# Shaping a minibinder against a DUF2357 domain-containing protein

The target is a DUF2357 domain-containing protein from Coriobacteriia, possibly a single domain of it, and the binder is a 71-residue miniprotein. Every structure and binding outcome here is computed, not measured.

Target sequence: MAVRHACATAADEADGFRGSWREAYVELARFVGGRGDIRIDEMGLSVPGALRGEFYGLVERVQERLAREVLGARLELARETAKRAAAMRGRLVEMSGLRAYRVAPTLERFLKDAEATLAKPAFALVLDALQRGEEPDGLEERARLELVPFCASMRRNAYEAWVYFGVVAALGPRRFWAAASVDAEDVRAMETDEVGAGFQVASPERRIPEAAFETADGRVFALKMEAARELDYYGVKIERRRDTSAGGNTEGLVAHRVLLLYRLGSVEELGVVVDRQKRWQVPNDLMVEVLEPADLSRPAHTSSFVARINAARSQRPVQAVTFDEEGAFPDGMLDDPTVAPVERRVVGFDENRLSRIAALLGE

Starting design: DDDDDDDDDDFEGRYRRRMKKLFRLFRNMEDLSDEFKNKLDDFKESADSSDGDVDDIFDEFLDLLQDILRS

A model of the two together, with the target as the first chain:
Amino acid sequence: MAVRHACATAADEADGFRGSWREAYVELARFVGGRGDIRIDEMGLSVPGALRGEFYGLVERVQERLAREVLGARLELARETAKRAAAMRGRLVEMSGLRAYRVAPTLERFLKDAEATLAKPAFALVLDALQRGEEPDGLEERARLELVPFCASMRRNAYEAWVYFGVVAALGPRRFWAAASVDAEDVRAMETDEVGAGFQVASPERRIPEAAFETADGRVFALKMEAARELDYYGVKIERRRDTSAGGNTEGLVAHRVLLLYRLGSVEELGVVVDRQKRWQVPNDLMVEVLEPADLSRPAHTSSFVARINAARSQRPVQAVTFDEEGAFPDGMLDDPTVAPVERRVVGFDENRLSRIAALLGE
Amino acid sequence: DDDDDDDDDDFEGRYRRRMKKLFRLFRNMEDLSDEFKNKLDDFKESADSSDGDVDDIFDEFLDLLQDILRS
Repeated sequence: MAVRHACATAADEADGFRGSWREAYVELARFVGGRGDIRIDEMGLSVPGALRGEFYGLVERVQERLAREVLGARLELARETAKRAAAMRGRLVEMSGLRAYRVAPTLERFLKDAEATLAKPAFALVLDALQRGEEPDGLEERARLELVPFCASMRRNAYEAWVYFGVVAALGPRRFWAAASVDAEDVRAMETDEVGAGFQVASPERRIPEAAFETADGRVFALKMEAARELDYYGVKIERRRDTSAGGNTEGLVAHRVLLLYRLGSVEELGVVVDRQKRWQVPNDLMVEVLEPADLSRPAHTSSFVARINAARSQRPVQAVTFDEEGAFPDGMLDDPTVAPVERRVVGFDENRLSRIAALLGE
Repeated sequence: DDDDDDDDDDFEGRYRRRMKKLFRLFRNMEDLSDEFKNKLDDFKESADSSDGDVDDIFDEFLDLLQDILRS
């Protein structure tokens, strides 16, 4: 029984995981407790300026090791997904002559450094644990409860980006225009080398396509990738008007992101699409949504999804992209005549399957 | 400590409570520069009026706190 120290193997030492996050936490707690000039309690944080770097270094070490321990194999998949999404965005940017296509700030950081992004919330947990004098087992439990779902969410956001950038890239964009609002009623297409803010803070412009693009063969499309929150709002609002007895389903599935594509006759039509979108009158030509069967595990989630796709009024079956063949959509959902048509597409990381989705737009 | 028993026990409420506790912890930090005090106050005002995603707001907040400790 006295050989637990021997279980800290050469693999742990070679990888810098000597003794785990728990040893790092004990070291941090000793550093704080052994110094009368450092205090973290309900009164506040007091760390002399000369010691802040060392204090932060100790906190960061706990943060990183705790996240690695808690996430385990999930971290490798998250890194792979981030790498693929970043590469697909890079291809889109390169083929179209853009300087940048930006996503939401946290996703941007995740695409650049998945591990650092996933570990960042542990910073807050470590500080809270020091403030409370929490035992390592309690901190570990809270970290699992917070970091595992966060990792799943960030990986999902990155996979959505990979899918949506990949569908757009398969259309071969060469030039981009941003929708620019001159005033509340006048939106114009302005050629741009940067598509910004697709996943950023809500604004009046979140209700409109975020860009238009022209393909090499002269077709013009408007696109929106951050429609999920707006479609969830529109879907719930429309369903509530039609069925006041429902009492408002507030636990519905919130889609992370969806892709909407609108075929235009010319880039000047972007303003018409924007005006009609404000009035809920513009069906899209193609809707793509990353949606796993597990996302629909509860009736409320299915109802929210149905409300969203019915509100979108896509002219083609909604393309529900899944990573693999696991699970089934709820019985009867795909056969219900009150539900917009949906097609399941098992894609994984297969770019050819994204090209097949893009081909629905009539190549 | 100020344990707000508001009805927002969901994802957003949890993040906002944690930000409130961390804000108090850092805002009262001894020897915090006027520049960082202003950045914290400006962030709180901006975050209170924002309708953006709470996880993006929280991520940005943590960056500010880490910058304080790096200084």

The binder rests on the target mainly through helices 2 and 4. In helix 2, Arg18 forms a salt bridge with target Glu146, Leu22 lies against target Ala124, and Leu25 and Phe26 meet the strand carrying target Leu45. Along helix 4, Asp56 hydrogen-bonds to target Thr106, while Asp59 and Asp63 pair with target Arg109 and Lys120. Further on, Leu65, Gln66 and Leu69 cover an aromatic patch formed by target Phe55, Tyr56 and Phe123.

Each variant is built on the running best and compared with it. Substitutions always refer to the binder.

## Around target Glu146, Phe150 and Pro121

Is Y15R, in helix 2, beneficial, detrimental or neutral?

Prediction: Beneficial. Tyr15 only grazes target Glu146 and Phe150, whereas arginine forms a salt bridge with the first and packs against the second. A long, positive side chain plausibly suits an acid with an aromatic neighbour.

The pose also shifts, so the gain may not be purely local. Binder Phe11 reaches target Phe150, Arg18 meets target Leu125, and Asp55 gains a hydrogen bond involving the backbone with target Thr106. Binder Leu25 loses its backbone hydrogen bond to target Leu45. Y15R is carried forward.

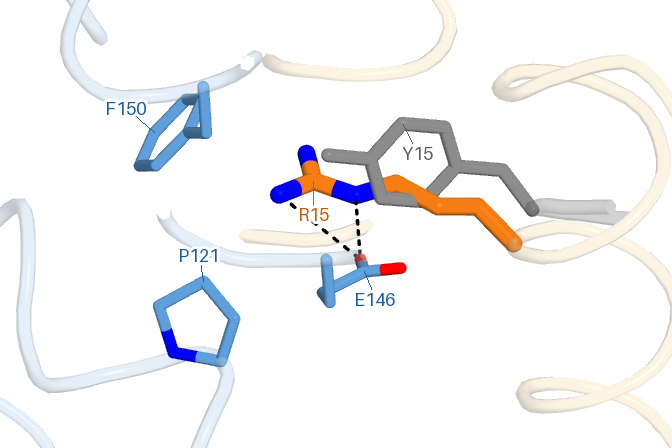
Y15R beside target Pro121, Glu146 and Phe150, with the old side chain gray, the new one orange and target residues blue. The close-ups each come from a single predicted structure, whose polar contacts are dashed; some don't hold up in repeat predictions, and the text doesn't count them.

Is D55Q, early in helix 4, likely to harm binding?

Prediction: No, it likely helps. Aspartate's hydrogen bond with target Thr106 gives way to glutamine packing against both Thr106 and Phe150. The longer, uncharged side chain probably sits more comfortably beside an aromatic ring. Binder Arg15 loses its packing with Phe150, and Arg18 its contact with target Leu125, yet D55Q joins the running best.

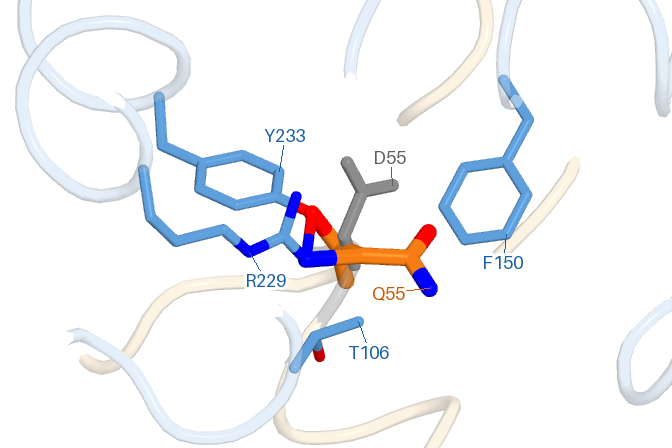
D55Q with target Thr106, Phe150, Arg229 and Tyr233.

Is F58M, also in helix 4, favourable or unfavourable for binding?

Prediction: Unfavourable. Phe58 packs against target Pro121, while methionine gives up that contact and merely brushes target Ala124. Aromatic faces stack well on proline rings, and a flexible chain is apparently a poor replacement. Phe58 stays.

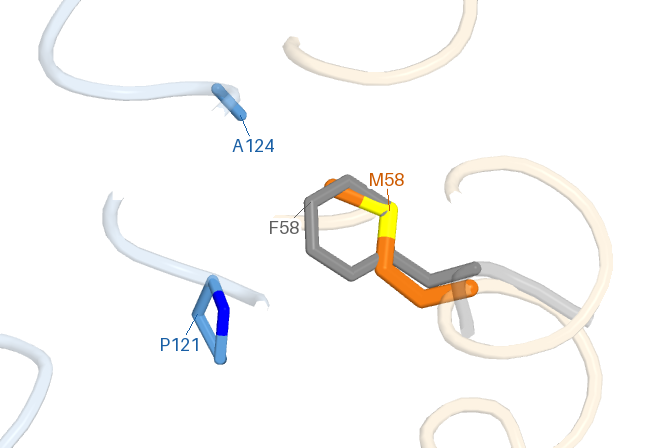
F58M with target Pro121 and Ala124.

## The strand around target Leu45

Does E30S, in the loop after helix 2, make a better, worse or equivalent binder?

Prediction: Equivalent. In the running best, Glu30 forms a salt bridge with target Arg39, a backbone hydrogen bond with Leu45, and both a hydrogen bond and packing with Ser46. Serine keeps the hydrogen bonds but loses the rest. The salt bridge therefore seems worth little, as is common where water competes for the charges. Glu30 is retained.

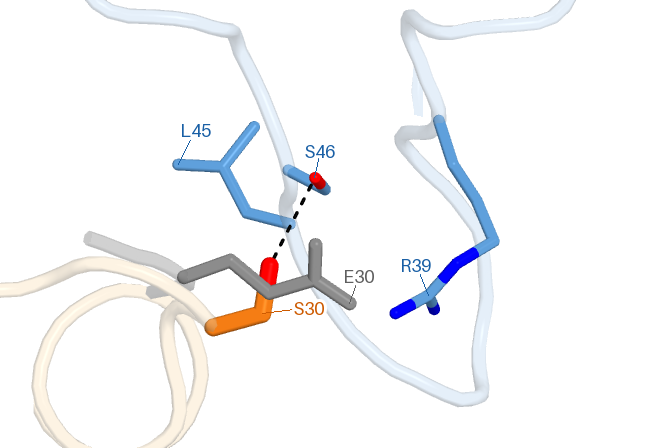
E30S with target Arg39, Leu45 and Ser46.

Which label fits L25I in helix 2: beneficial, detrimental or neutral?

Prediction: Neutral. Both isomers pack against target Gly44 and Leu45, and isoleucine restores the backbone hydrogen bond to Leu45. Hydrogen bonds also appear from binder Lys21 to target Gln131, and from binder Arg24 and Asn28 to the backbone of target Glu42 and Met43, respectively. These additions bring no clear advantage, and Leu25 remains.

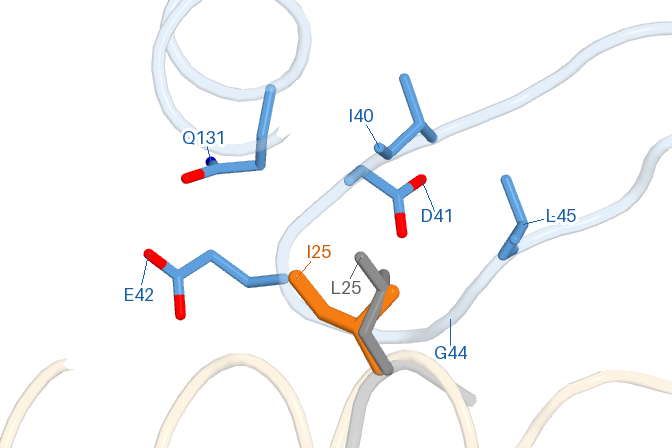
L25I with target Ile40, Asp41, Glu42, Gly44, Leu45 and Gln131.

## The target helix from Thr117 to Asp128

Should we expect D59F, in helix 4, to hurt binding?

Prediction: No, it is likely beneficial. Asp59 packs against target Arg109 and Lys120 and forms salt bridges with both. Phenylalanine sacrifices the bridges but keeps the packing and extends it to target Thr117, Pro121 and Phe150. Arginine and lysine have long hydrocarbon stems, so this apparently charged site probably offers a good nonpolar seat for a ring.

Elsewhere, binder Gln66 gains a hydrogen bond to target Lys120. Binder Leu25 packs against target Ile40 and recovers its backbone bond to Leu45, while Glu30 loses its own. D59F enters the running best.

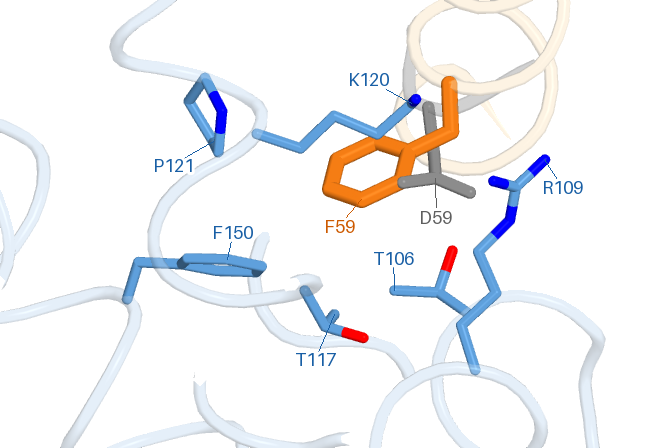
D59F with target Thr106, Arg109, Thr117, Lys120, Pro121 and Phe150.

Does L22I, in helix 2, work for or against binding?

Prediction: Against. Leu22 touches target Ala124 and Leu127, but isoleucine reaches only Ala124. Binder Leu62 also loses contact with target Phe123. Since the isomers are the same size, shape is the likely cause: isoleucine branches nearer the backbone and places less bulk at its tip. Leu22 is kept.

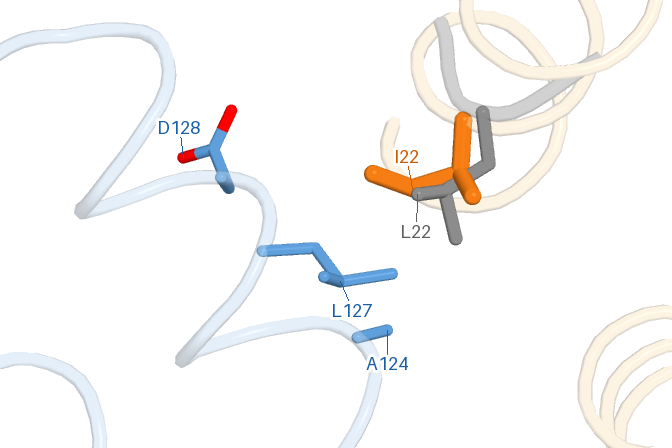
L22I with target Ala124, Leu127 and Asp128.

## The N-terminal loop and helix 4

Is the binder better, worse or equivalent with D3E in its N-terminal loop?

Prediction: Equivalent. Neither acid holds a steady contact with the target, and the charge is unchanged. Binder Glu30 regains its backbone bond to target Leu45 without evident benefit. Asp3 stays.

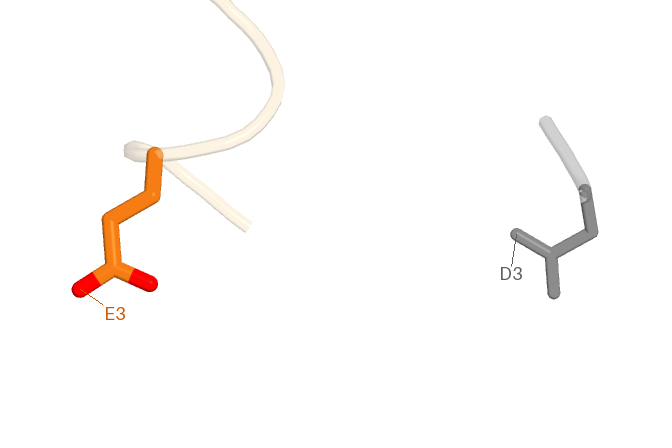
D3E, with the old binder laid onto the new pose and no target residue near enough to draw.

Would you call V54W, in helix 4, beneficial, detrimental or neutral?

Prediction: Neutral. Tryptophan, like valine, finds no lasting partner on the target, so its extra surface seems unused. Binder Phe11 and Arg18 gain packing with target Glu146 and Leu125, respectively, while Leu62 loses target Phe123. The backbone bond with target Leu45 passes from binder Leu25 to Glu30. Val54 is retained.

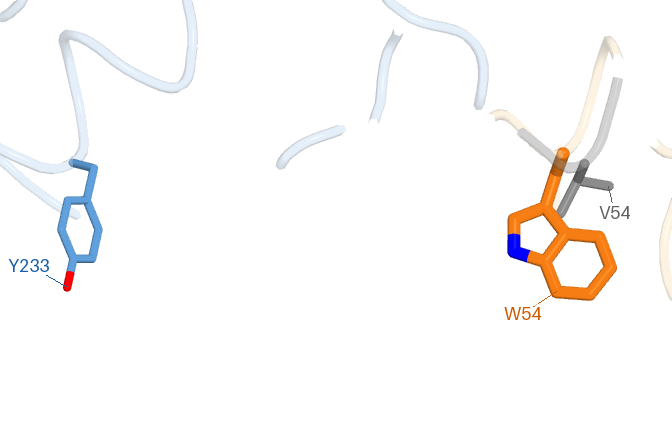
V54W with target Tyr233.

Is E60S, further along helix 4, likely to be harmful?

Prediction: No, likely neutral. Glutamate and serine both only skim target Arg109. An opposite charge nearby appears to add little when no salt bridge forms. The running best keeps Glu60.

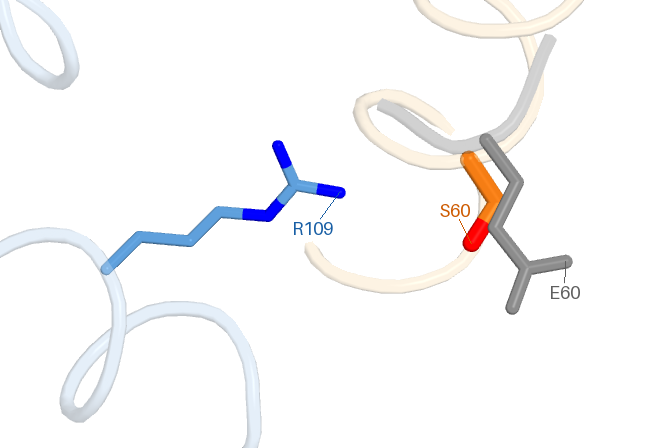
E60S with target Arg109.

Is D10M, just before helix 2, favourable or unfavourable?

Prediction: Neither; it looks neutral. Neither side chain engages the target steadily, so trading a charge for a hydrophobic group buries nothing at the interface. Asp10 remains.

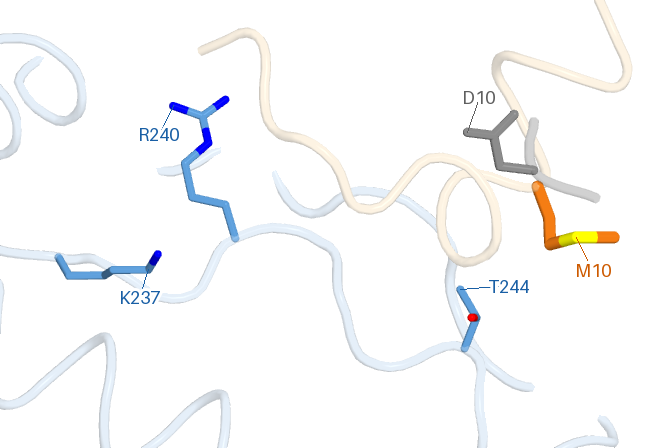
D10M with target Lys237, Arg240 and Thr244.

## Either end of helix 2

How does the loop substitution E30A compare: better, worse or equivalent?

Prediction: Equivalent. In the present running best, Glu30 makes only glancing contact with target Arg39, Leu45 and Ser46. Alanine forms the backbone hydrogen bond with Leu45, which needs no particular side chain. Together with the serine variant, this suggests that glutamate is dispensable here, though it stays in place.

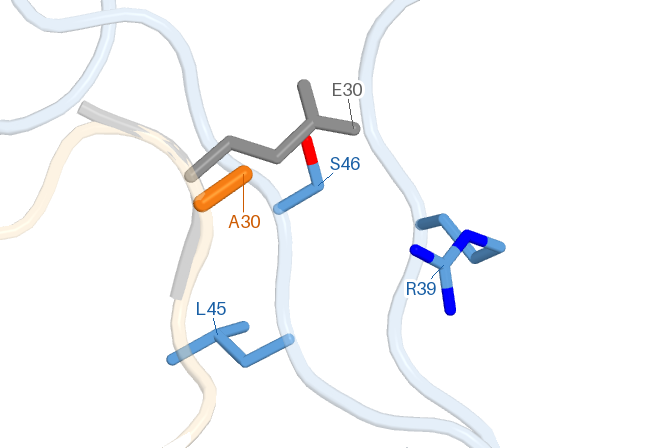
E30A with target Arg39, Leu45 and Ser46.

Is L32I, in the same loop, beneficial, detrimental or neutral?

Prediction: Neutral. Either isomer scarcely reaches target Arg52, so branching probably has little to affect. Binder Glu30 gains the backbone bond with target Leu45, while Leu25 loses that bond and its packing with target Ile40. Leu32 is kept.

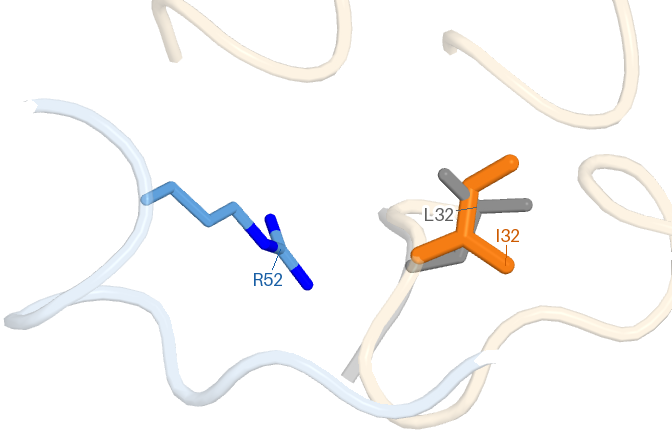
L32I with target Arg52.

Would E12Y, early in helix 2, be expected to impair binding?

Prediction: No, it appears neutral. Glu12 has no stable target contact, and tyrosine only grazes target Glu251, apparently too lightly to matter. Binder Leu25 picks up target Gln131 and again cedes the Leu45 backbone bond to Glu30. The substitution is not adopted.

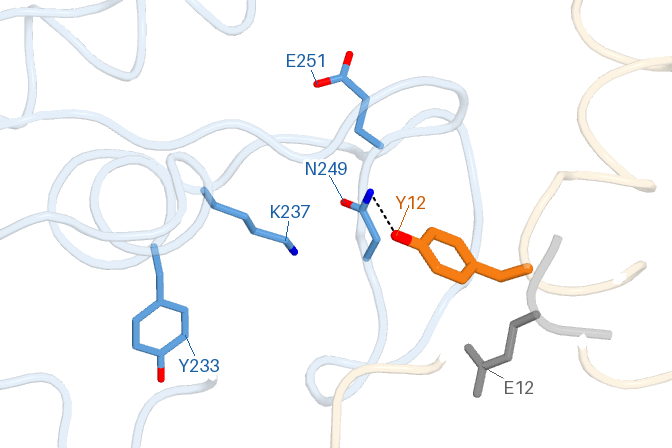
E12Y with target Tyr233, Lys237, Asn249 and Glu251.

## The whole interface

The best design overall carries Y15R/D55Q/D59F. It is predicted to bind far better than the starting design, and its interface is modelled with confidence.

Final design: DDDDDDDDDDFEGRRRRRMKKLFRLFRNMEDLSDEFKNKLDDFKESADSSDGDVQDIFFEFLDLLQDILRS

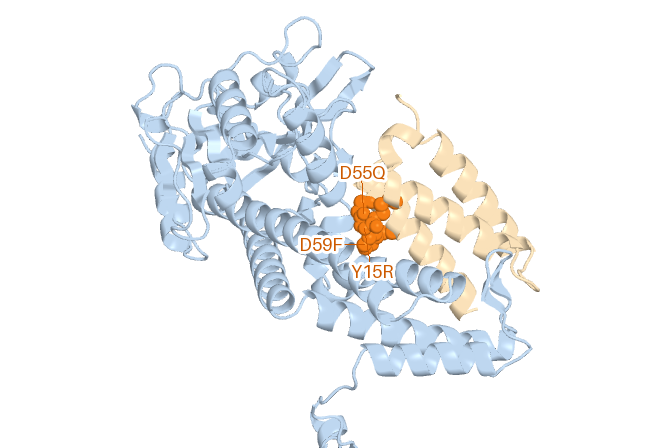
The final complex, with the target pale blue, the binder pale orange and the side chains that differ from the start as orange spheres.

What does this target want from a binder? The predictions favor close packing around target Pro121 and Phe150, with phenylalanines at binder positions 58 and 59 and an uncharged glutamine at 55. In helix 2, they favor arginine at 15 to pair with target Glu146, and leucine at 22 to span target Ala124 and Leu127. Position 25 accepts leucine or isoleucine against the target's strand.

Other contacts persist in the final model but were never tested by substitution. Binder Phe26 and Met29 cover target Leu45, and Leu62, Leu65, Gln66, Leu69 and Arg70 line the aromatic patch. Among the polar contacts, binder Arg18 pairs with target Glu146, Asp56 with Thr106, and Asp63 with Arg109 and Lys120.

The predictions argue against methionine at 58 and isoleucine at 22, and against keeping aspartate at 59 merely for its salt bridges. They show little to gain from the substitutions tried at 3, 10, 12, 30, 32, 54 and 60, where bulk or charge seems to count for little without a close fit to the target.